The target was a PepSY domain-containing protein.

Target sequence: MKTLSTIFAATLLSSVAFAQAPAGTISTKDKKSKDYASLATITLQEAVDAALVKVPGKAVDAELDSENGFLVYEVKVVATDNTNHEVTVDAGNKAILKAEAKKGMFK

Starting binder sequence: ESVYERARRYFRDLGRSSFREYGRDVAILISAELLDDGRIAIVYIERRDGRPVLRMRFLDAAAQ

A model of the two together, with the target as the first chain:
């Protein structure tokens, strides 16, 4: 029974920090759109920079919005191979929540 | 004319066109900055279905 509590945390926590896809950190539940900018702890530029680390290229659009109940920046990047990507960046800690290739739909 | 004034004029002209076609209000320009690659980064509030959305777009000034 008690061996569960000895588990150890030690063994699993240090090795998986980068392996887990993070969830969002700032809830938008009961928040108004006009307050989103003040809730974000990172800037649009910081989110764009994080997206460009994940997908090298040129950013062509970014916006602060809610996705799945969390505050995010959605950044559109044209990658260096001219493919289009949408990168979702958590507005609380810059984690990449999603990176998707898109068919050439950007303006 | 400053970069801000150029961006404001360009954005206003784009908004006027979009306003007449779609009947929507023009967004509020917050800032504009010329980037090292020759584009202008524009930060603004866009109205989307009646709610304000903070957005950044990039004007390709080198293509114009």
């Amino acid at each position: 029974m008690k061996t569960l509590s000895t588990i150890f945390a030690a063994t699993l926590l240090s090795s998986v920090a980068f392996a887990q896809a993070p969830a969002g950190t700032i809830s938008t539940k009961d928040k108004k759109s006009k307050d989103y900018a003040s809730l974000a702890t990172i800037t649009l530029q910081e989110a764009v920079d994080a997206a460009l680390v994940k997908v090298p290229g040129k950013a062509v659009d970014a916006e602060l919005d809610s996705e799945n109940g969390f505050l995010v920046y959605e950044v559109k990047v044209v990658a260096t191979d001219n493919t289009n990507h949408e990168v979702t960046v958590d507005a609380g800690n810059k984690a990449i929540l999603k990176a998707e290739a898109k068919k050439g739909m950007f303006k | 004319e400053s970069v801000y004034e150029r961006a404001r004029r360009y954005f206003r002209d784009l908004g006027r066109s979009s306003f007449r076609e779609y009947g929507r209000d023009v967004a509020i320009l917050i800032s504009a900055e010329l980037l090292d690659d020759g584009r202008i980064a524009i930060v603004y509030i866009e109205r989307r279905d009646g709610r304000p959305v903070l957005r950044m777009r990039f004007l390709d000034a080198a293509a114009q």

All structures and binding effects described here were computed, and it would take experiments to confirm them.

## Design 1

Arg51→Tyr, Leu54→Trp and Arg55→Met changed the binder's third strand. Arg51 and Arg55 had formed salt bridges with target Asp65 and Asp61, respectively, while Leu54 lay against target Leu44 and Leu64. Predicted affinity fell. No reliable complex emerged, perhaps because an acidic stretch of the target had lost positive partners.

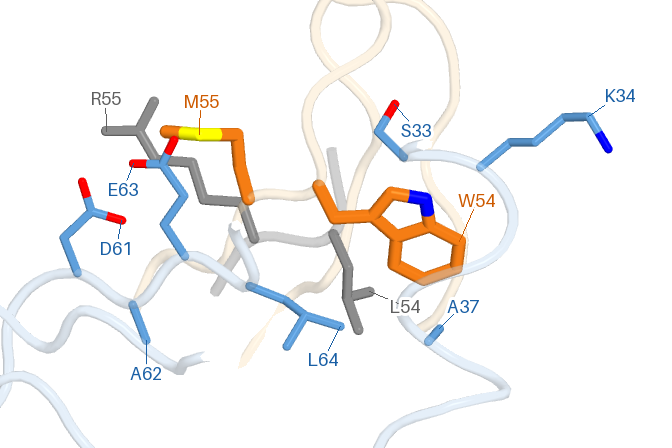
Leu54→Trp and Arg55→Met near target Asp61, Glu63 and Leu64, with old side chains gray, new ones orange and target residues blue. Only one of the repeated predictions is pictured each time, with dashes for its possible hydrogen bonds; only those that persist from model to model count as bonds in the text.

## Design 2

Val53→Leu, Arg55→Phe and Arg57→Ala altered the same strand. Val53 and Arg57 had only grazed the target, whereas Arg55 bridged to its Asp61. This design was predicted to bind more weakly. Its placement was uncertain, though neutral phenylalanine could not have preserved the salt bridge.

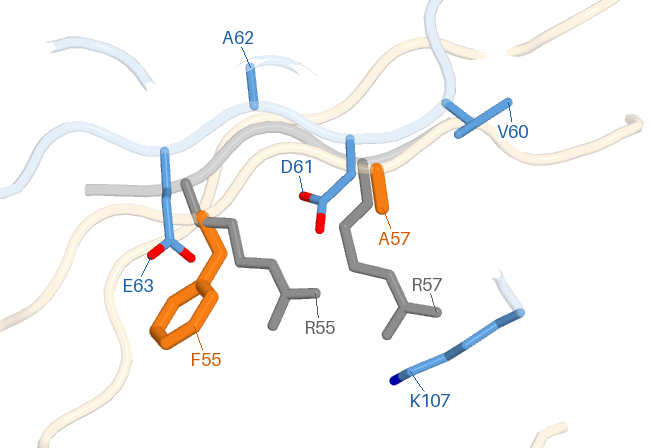
Arg55→Phe and Arg57→Ala, overlaid on the parent's pose beside target Asp61 and Glu63.

## Design 3

Arg55→Met returned with Arg57→Gln and Phe58→Trp. Both arginines had been near target Asp61, and Phe58 had rested along target Ala59, Val60 and Asp61. The combination was expected to hurt binding. Without a dependable structure, lost charge and an oversized ring both remained possible causes.

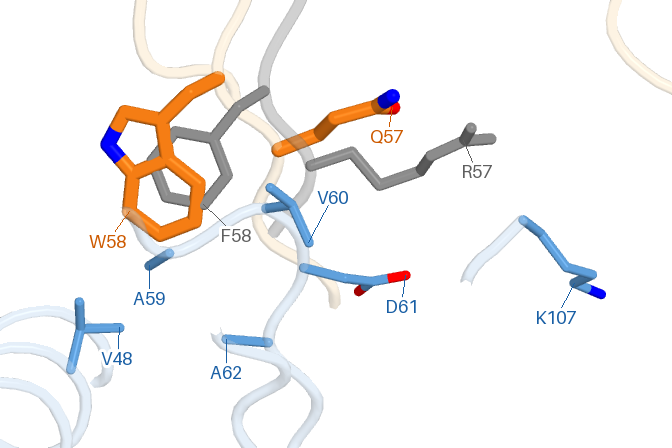
Phe58→Trp and Arg57→Gln beside target Ala59, Val60 and Asp61.

## Design 4

Ala27→Ile changed a first-strand residue with no lasting target contact, and Pro52→Ser replaced a third-strand proline touching target Ser33 and Lys34. Predicted affinity rose, and this became the parent sequence.

Ser52 stayed against target Lys34 and hydrogen-bonded through its backbone to target Ser33. Proline lacks a backbone NH, so replacing it may have favored hydrogen bonding, although Ile27 could also have contributed. The gain came despite binder Arg48 losing its bridge to target Glu63 and binder Arg55 approaching the target's like-charged Lys76.

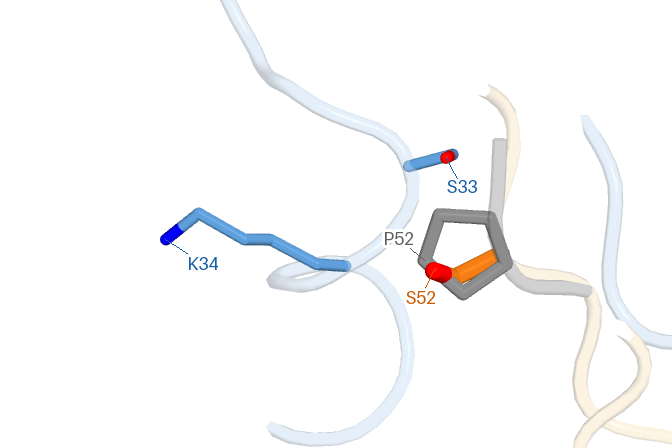
Pro52→Ser beside target Ser33 and Lys34.

## Design 5

Next came Ile30→Leu, Leu54→Val and Met56→Gly. Ile30 had no steady target partner, but Leu54 and Met56 both touched target Leu44, their backbones pairing with target Leu64 and Ala62. The substitutions were predicted to weaken binding greatly. The binder could not be placed reliably; smaller side chains probably covered Leu44 poorly, and glycine may have loosened the strand.

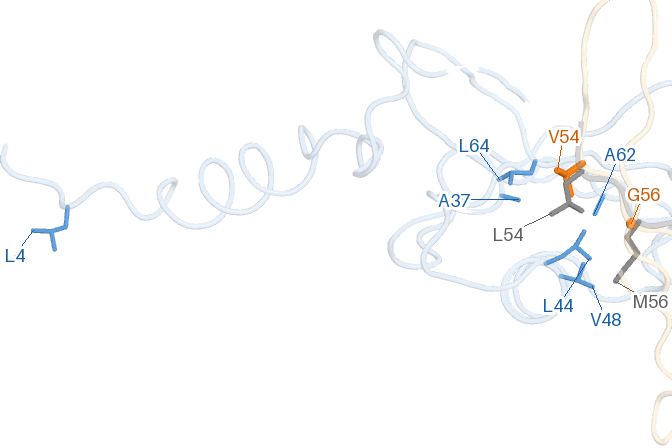
Leu54→Val and Met56→Gly near target Leu44, Ala62 and Leu64.

## Design 6

Val43→Thr and Ile45→Arg, on the second strand, accompanied Val53→Ile. Val43 had contacted target Leu44 and Val53 target Glu63, while Ile45 had no regular partner. The design was predicted to bind more tightly, and all three substitutions entered the parent sequence.

Thr43 only brushed target Leu44, Arg45 just reached target Lys34 and Ala37, and Ile53 remained against target Glu63. These modest changes did not explain the gain.

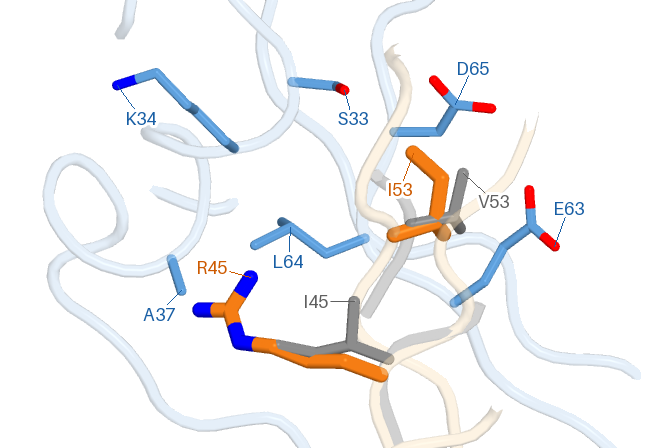
Val53→Ile and Ile45→Arg with target Lys34, Ala37 and Glu63.

## Design 7

Arg39→Glu, Arg51→Asn and Phe58→Thr came together. Second-strand Arg39 had leaned on target Lys58 and hydrogen-bonded to the backbone of target Ala59. Arg51 had bridged to target Asp65, and Phe58 had covered target Ala59 through Asp61. Predicted affinity fell sharply. No trustworthy arrangement was found, but the shorter replacements plausibly gave up contacts at both ends of the paired strands.

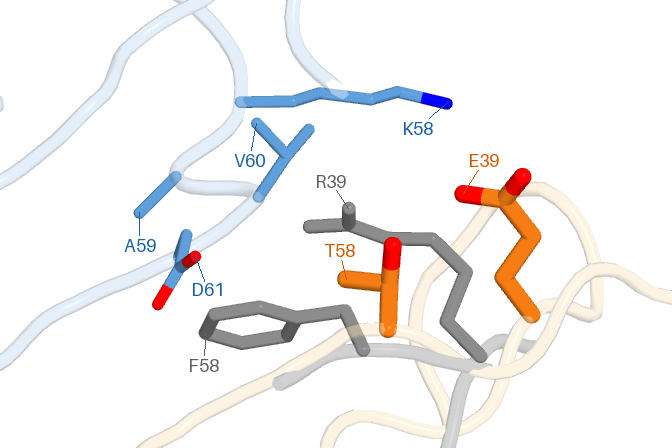
Phe58→Thr and Arg39→Glu near target Lys58, Ala59 and Val60.

## Design 8

Arg8→Ala and Tyr10→Thr lay in the binder's helix, and Asp25→Val in a loop. None of the old residues had consistently touched the target. Together, the substitutions were predicted to strengthen binding greatly, and they joined the parent sequence.

The new residues made no steady contact either, but the interface shifted. Binder Ser52 gained backbone pairing with target Lys34, and binder Phe58 reached target Val48. Binder Arg57 traded its salt bridge with target Asp61 for packing, while binder Leu54 lost packing against target Leu64 and binder Arg55 its bridge to target Glu63. The benefit was presumably indirect, perhaps through the binder's fold.

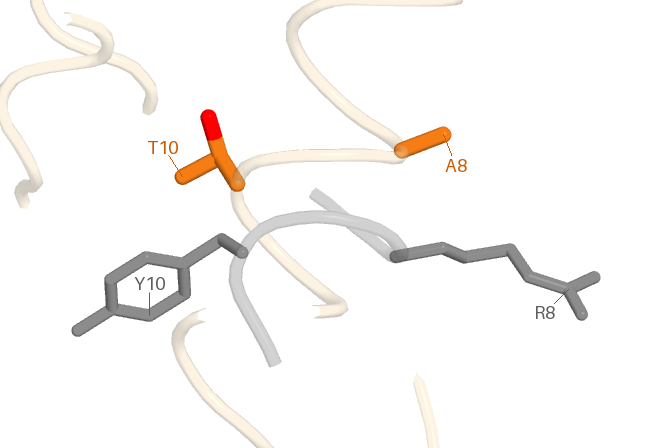
Arg8→Ala and Tyr10→Thr, with no target residue close enough to show.

## Design 9

Arg45→Thr and Ile53→Val replaced an arginine that skimmed target Ser33, Lys34 and Ala37 and an isoleucine resting on target Glu63. The pair was expected to hurt binding. Thr45 made no lasting contact, while Val53 still met Glu63. Binder Leu54 regained packing on target Leu64, but binder Ser52 lost its backbone pairing with target Lys34, a possible reason for the decline.

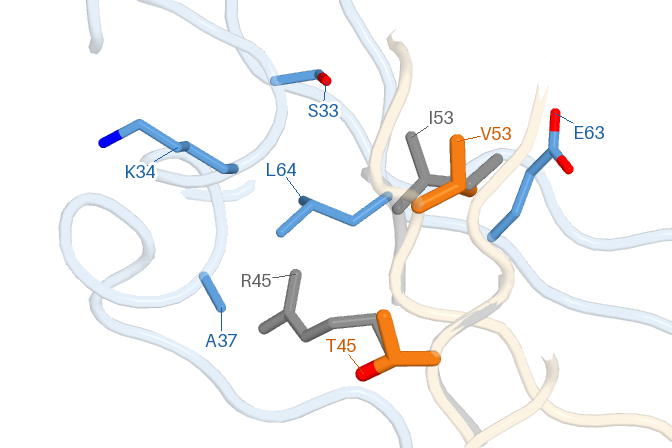
Ile53→Val and Arg45→Thr with target Lys34, Ala37 and Glu63.

## Design 10

Glu21→Asp, Arg55→Met and Met56→Lys followed. Glu21, in the binder's helix, had formed a salt bridge with target Lys107; Arg55 had bridged to target Asp61, and Met56 had touched target Leu44. The design was predicted to bind far more weakly. Its position was unresolved, but putting a charge beside hydrophobic Leu44 may have compounded the loss of Arg55.

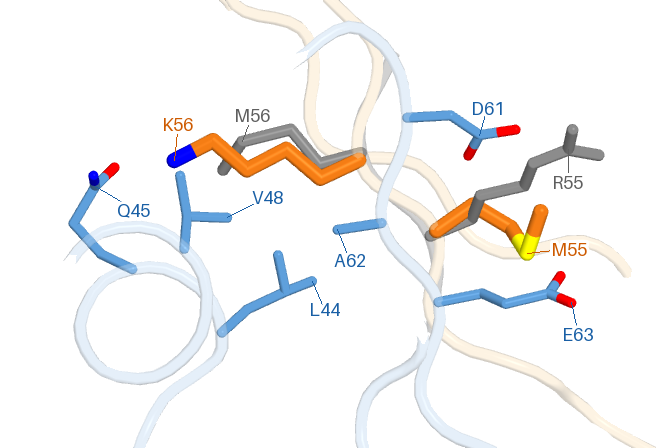
Met56→Lys and Arg55→Met, overlaid on the parent's pose near target Leu44 and Asp61.

## Design 11

Arg45→Tyr came with Met56→Glu and Arg57→Glu. Arg45 had lightly touched the target's Ser33 region, Met56 its Leu44 more fully, and Arg57 had contacted its Asp61 and the backbone of its Lys107. Predicted affinity fell steeply. No convincing complex formed in the model; glutamate probably suited neither hydrophobic Leu44 nor acidic Asp61.

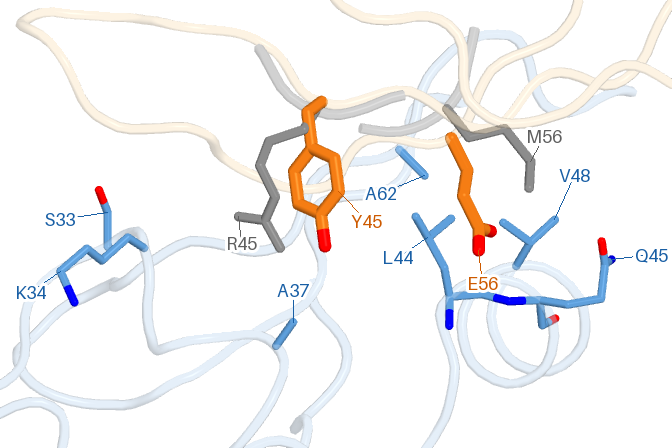
Met56→Glu and Arg45→Tyr, overlaid on the parent's pose near target Ala37, Leu44 and Val48.

## Design 12

Ile53→Trp, Leu54→Tyr and Arg57→Asp replaced residues lying against target Glu63, Leu44 and Asp61, respectively. They were expected to hurt binding badly.

Trp53 added a hydrogen bond to target Glu63, and Tyr54 spread across target Ala37, Leu44 and Leu64. Asp57 bridged to target Lys107 but sat near negative Asp61, and binder Phe58 lost both target Val48 and its backbone bond to target Val60. Repulsion and poorer strand pairing apparently outweighed the added contacts.

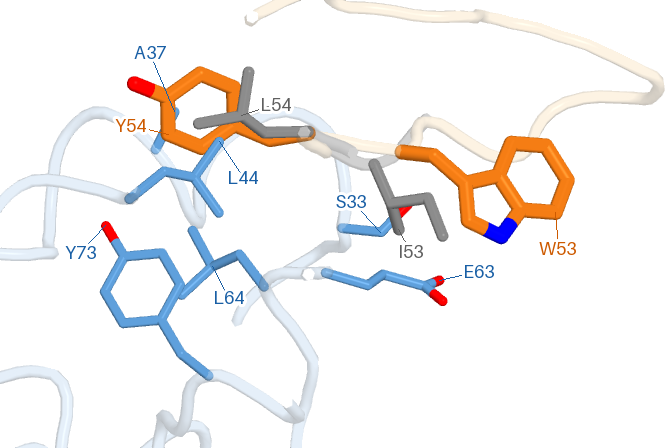
Leu54→Tyr and Ile53→Trp among target Ala37, Leu44, Glu63 and Leu64.

## Design 13

This design combined Glu21→Pro, Arg57→Lys and Phe58→Leu. Glu21 and Arg57 had both held target Lys107, while Phe58 touched target Val48, Ala59 and Val60. It was predicted to bind much more weakly. Lys57 bridged to target Asp61, but both links to Lys107 vanished, Leu58 fell short of Val48, and binder Ile53 left target Glu63. Those losses probably mattered, and proline may also have disturbed the helix.

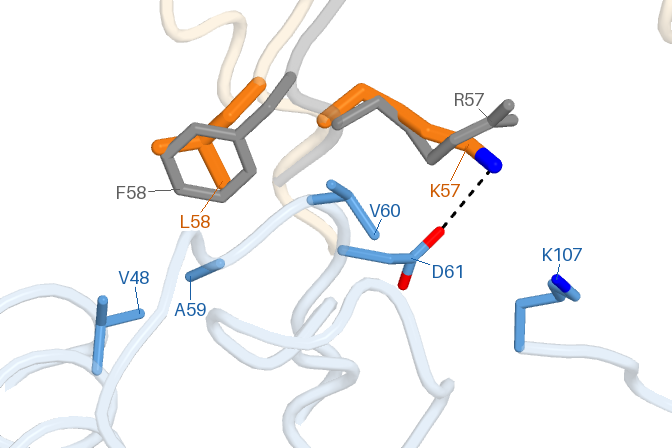
Phe58→Leu and Arg57→Lys near target Val48, Asp61 and Lys107.

## Design 14

Glu21→Arg, Arg39→Leu and Arg55→Lys changed the partners of target Lys107, Lys58 and Ala59, and Asp61. A large fall in predicted affinity followed. Arg21 had no steady contact, Leu39 merely brushed Ala59, and Lys55 bridged to target Glu63 instead. Although binder Arg57 picked up the Asp61 bridge, the lost polar contacts, including binder Ser52's backbone bond to target Lys34, likely cost more.

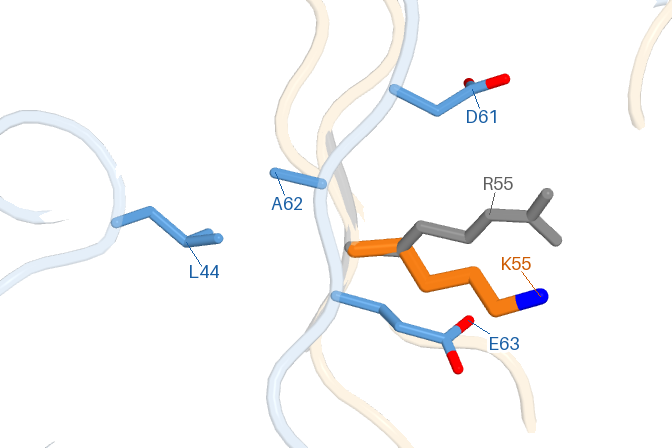
Arg55→Lys beside target Asp61 and Glu63.

## Design 15

Ile27→Pro and Ile28→Asp altered first-strand residues with no persistent target contact. The pair was predicted to weaken binding substantially. Neither new residue engaged the target, yet backbone bonds to its Lys34 and Val60 disappeared, among other shifts. Proline and aspartate generally suit strands poorly, so they may have distorted the sheet supporting the interface.

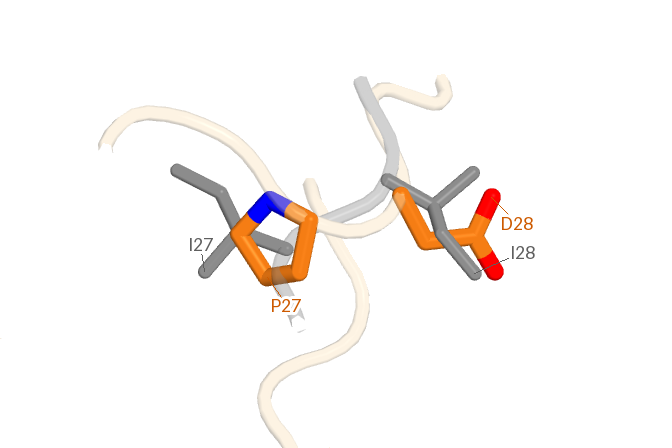
Ile27→Pro and Ile28→Asp, with no target residue near enough to draw.

## Design 16

Gly50→Ser, Ser52→Trp and Ile53→Val came next. Gly50 sat in a loop without a steady target partner, Ser52 held target Ser33 and Lys34, and Ile53 touched target Glu63. Predicted affinity fell markedly. Those contacts largely survived, and Glu63 even gained salt bridges, so the cause was unclear. The loop may have needed glycine's flexibility, or tryptophan may have been too bulky.

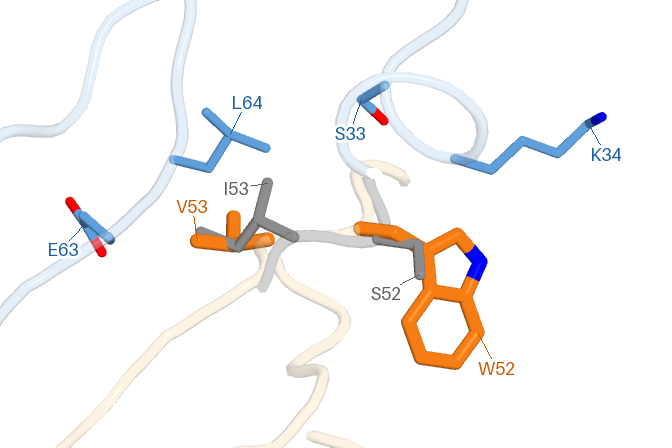
Ser52→Trp and Ile53→Val beside target Ser33, Lys34 and Glu63.

## Design 17

Arg51→Asn and Phe58→Val replaced the partner of target Asp65 and the ring touching target Val48, Ala59 and Val60. The result was predicted to bind far more weakly. Its geometry was uncertain, but asparagine's lack of charge and valine's short reach were both plausible causes.

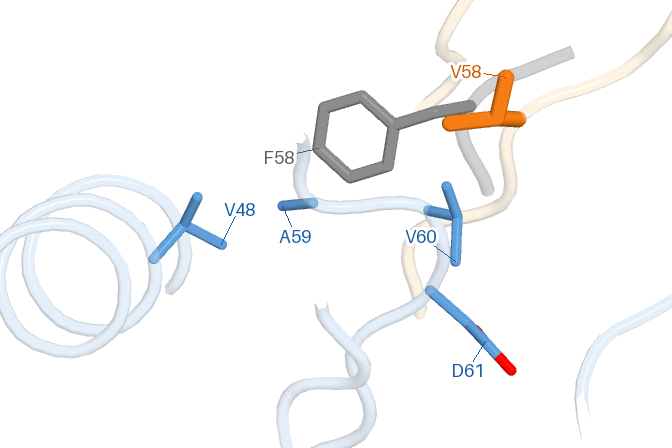
Phe58→Val near target Val48, Ala59 and Val60.

## Design 18

Glu21→Tyr, Leu54→Ile and Arg55→Met changed residues contacting target Lys107, Leu44 and Asp61, respectively. They were expected to hurt binding severely. No clear binding mode emerged. Removing the charges behind the Lys107 and Asp61 salt bridges was a likely cause, although isoleucine's different branching could not be excluded.

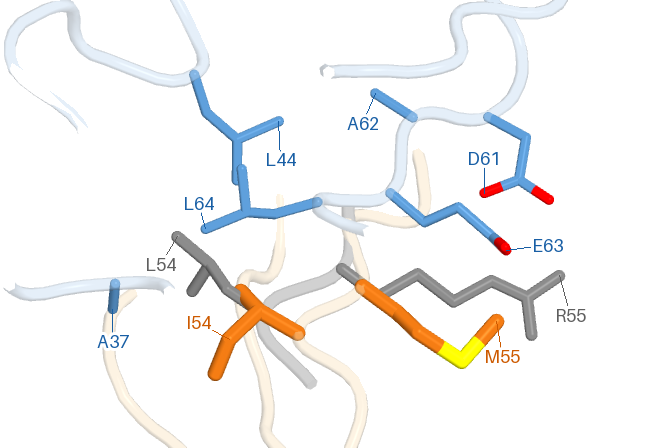
Leu54→Ile and Arg55→Met near target Leu44, Asp61 and Leu64.

## What the predictions favored

Design 8 was the best overall, predicted to bind far more tightly than the start, with a confidently modelled interface. It carried Arg8→Ala, Tyr10→Thr, Asp25→Val, Ala27→Ile, Val43→Thr, Ile45→Arg, Pro52→Ser and Val53→Ile.

Final binder sequence: ESVYERAARTFRDLGRSSFREYGRVVIILISAELLDDGRIAITYRERRDGRSILRMRFLDAAAQ

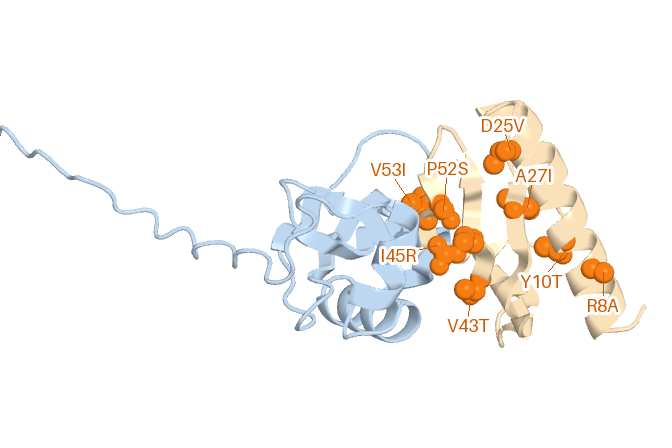
The final complex, with the target pale blue, the binder pale orange and side chains that differ from the start as orange spheres.

The predictions favored a binder whose third strand paired with the target's backbone, joining binder Ser52, Leu54, Met56 and Phe58 to target Lys34, Leu64, Ala62 and Val60. The preferred side chains were small at 52, hydrophobic at 54 and 56 against target Leu44, and phenylalanine at 58, reaching target Val48. Binder Ile53 rested on target Glu63.

Around that core, they favored binder arginines at 51, 55 and 57 facing target Asp65 and Asp61, Arg39 reaching the backbone of target Ala59, and Glu21 opposite target Lys107.

Designs fared worse in prediction when they removed those charges, put a charge or glycine at 56, replaced Leu54 or Phe58, or introduced proline into the helix or first strand. Because substitutions always came in groups, these individual preferences remained inferences. Extra contacts alone did not ensure improvement, and the largest predicted gain came from positions with no steady contact with the target.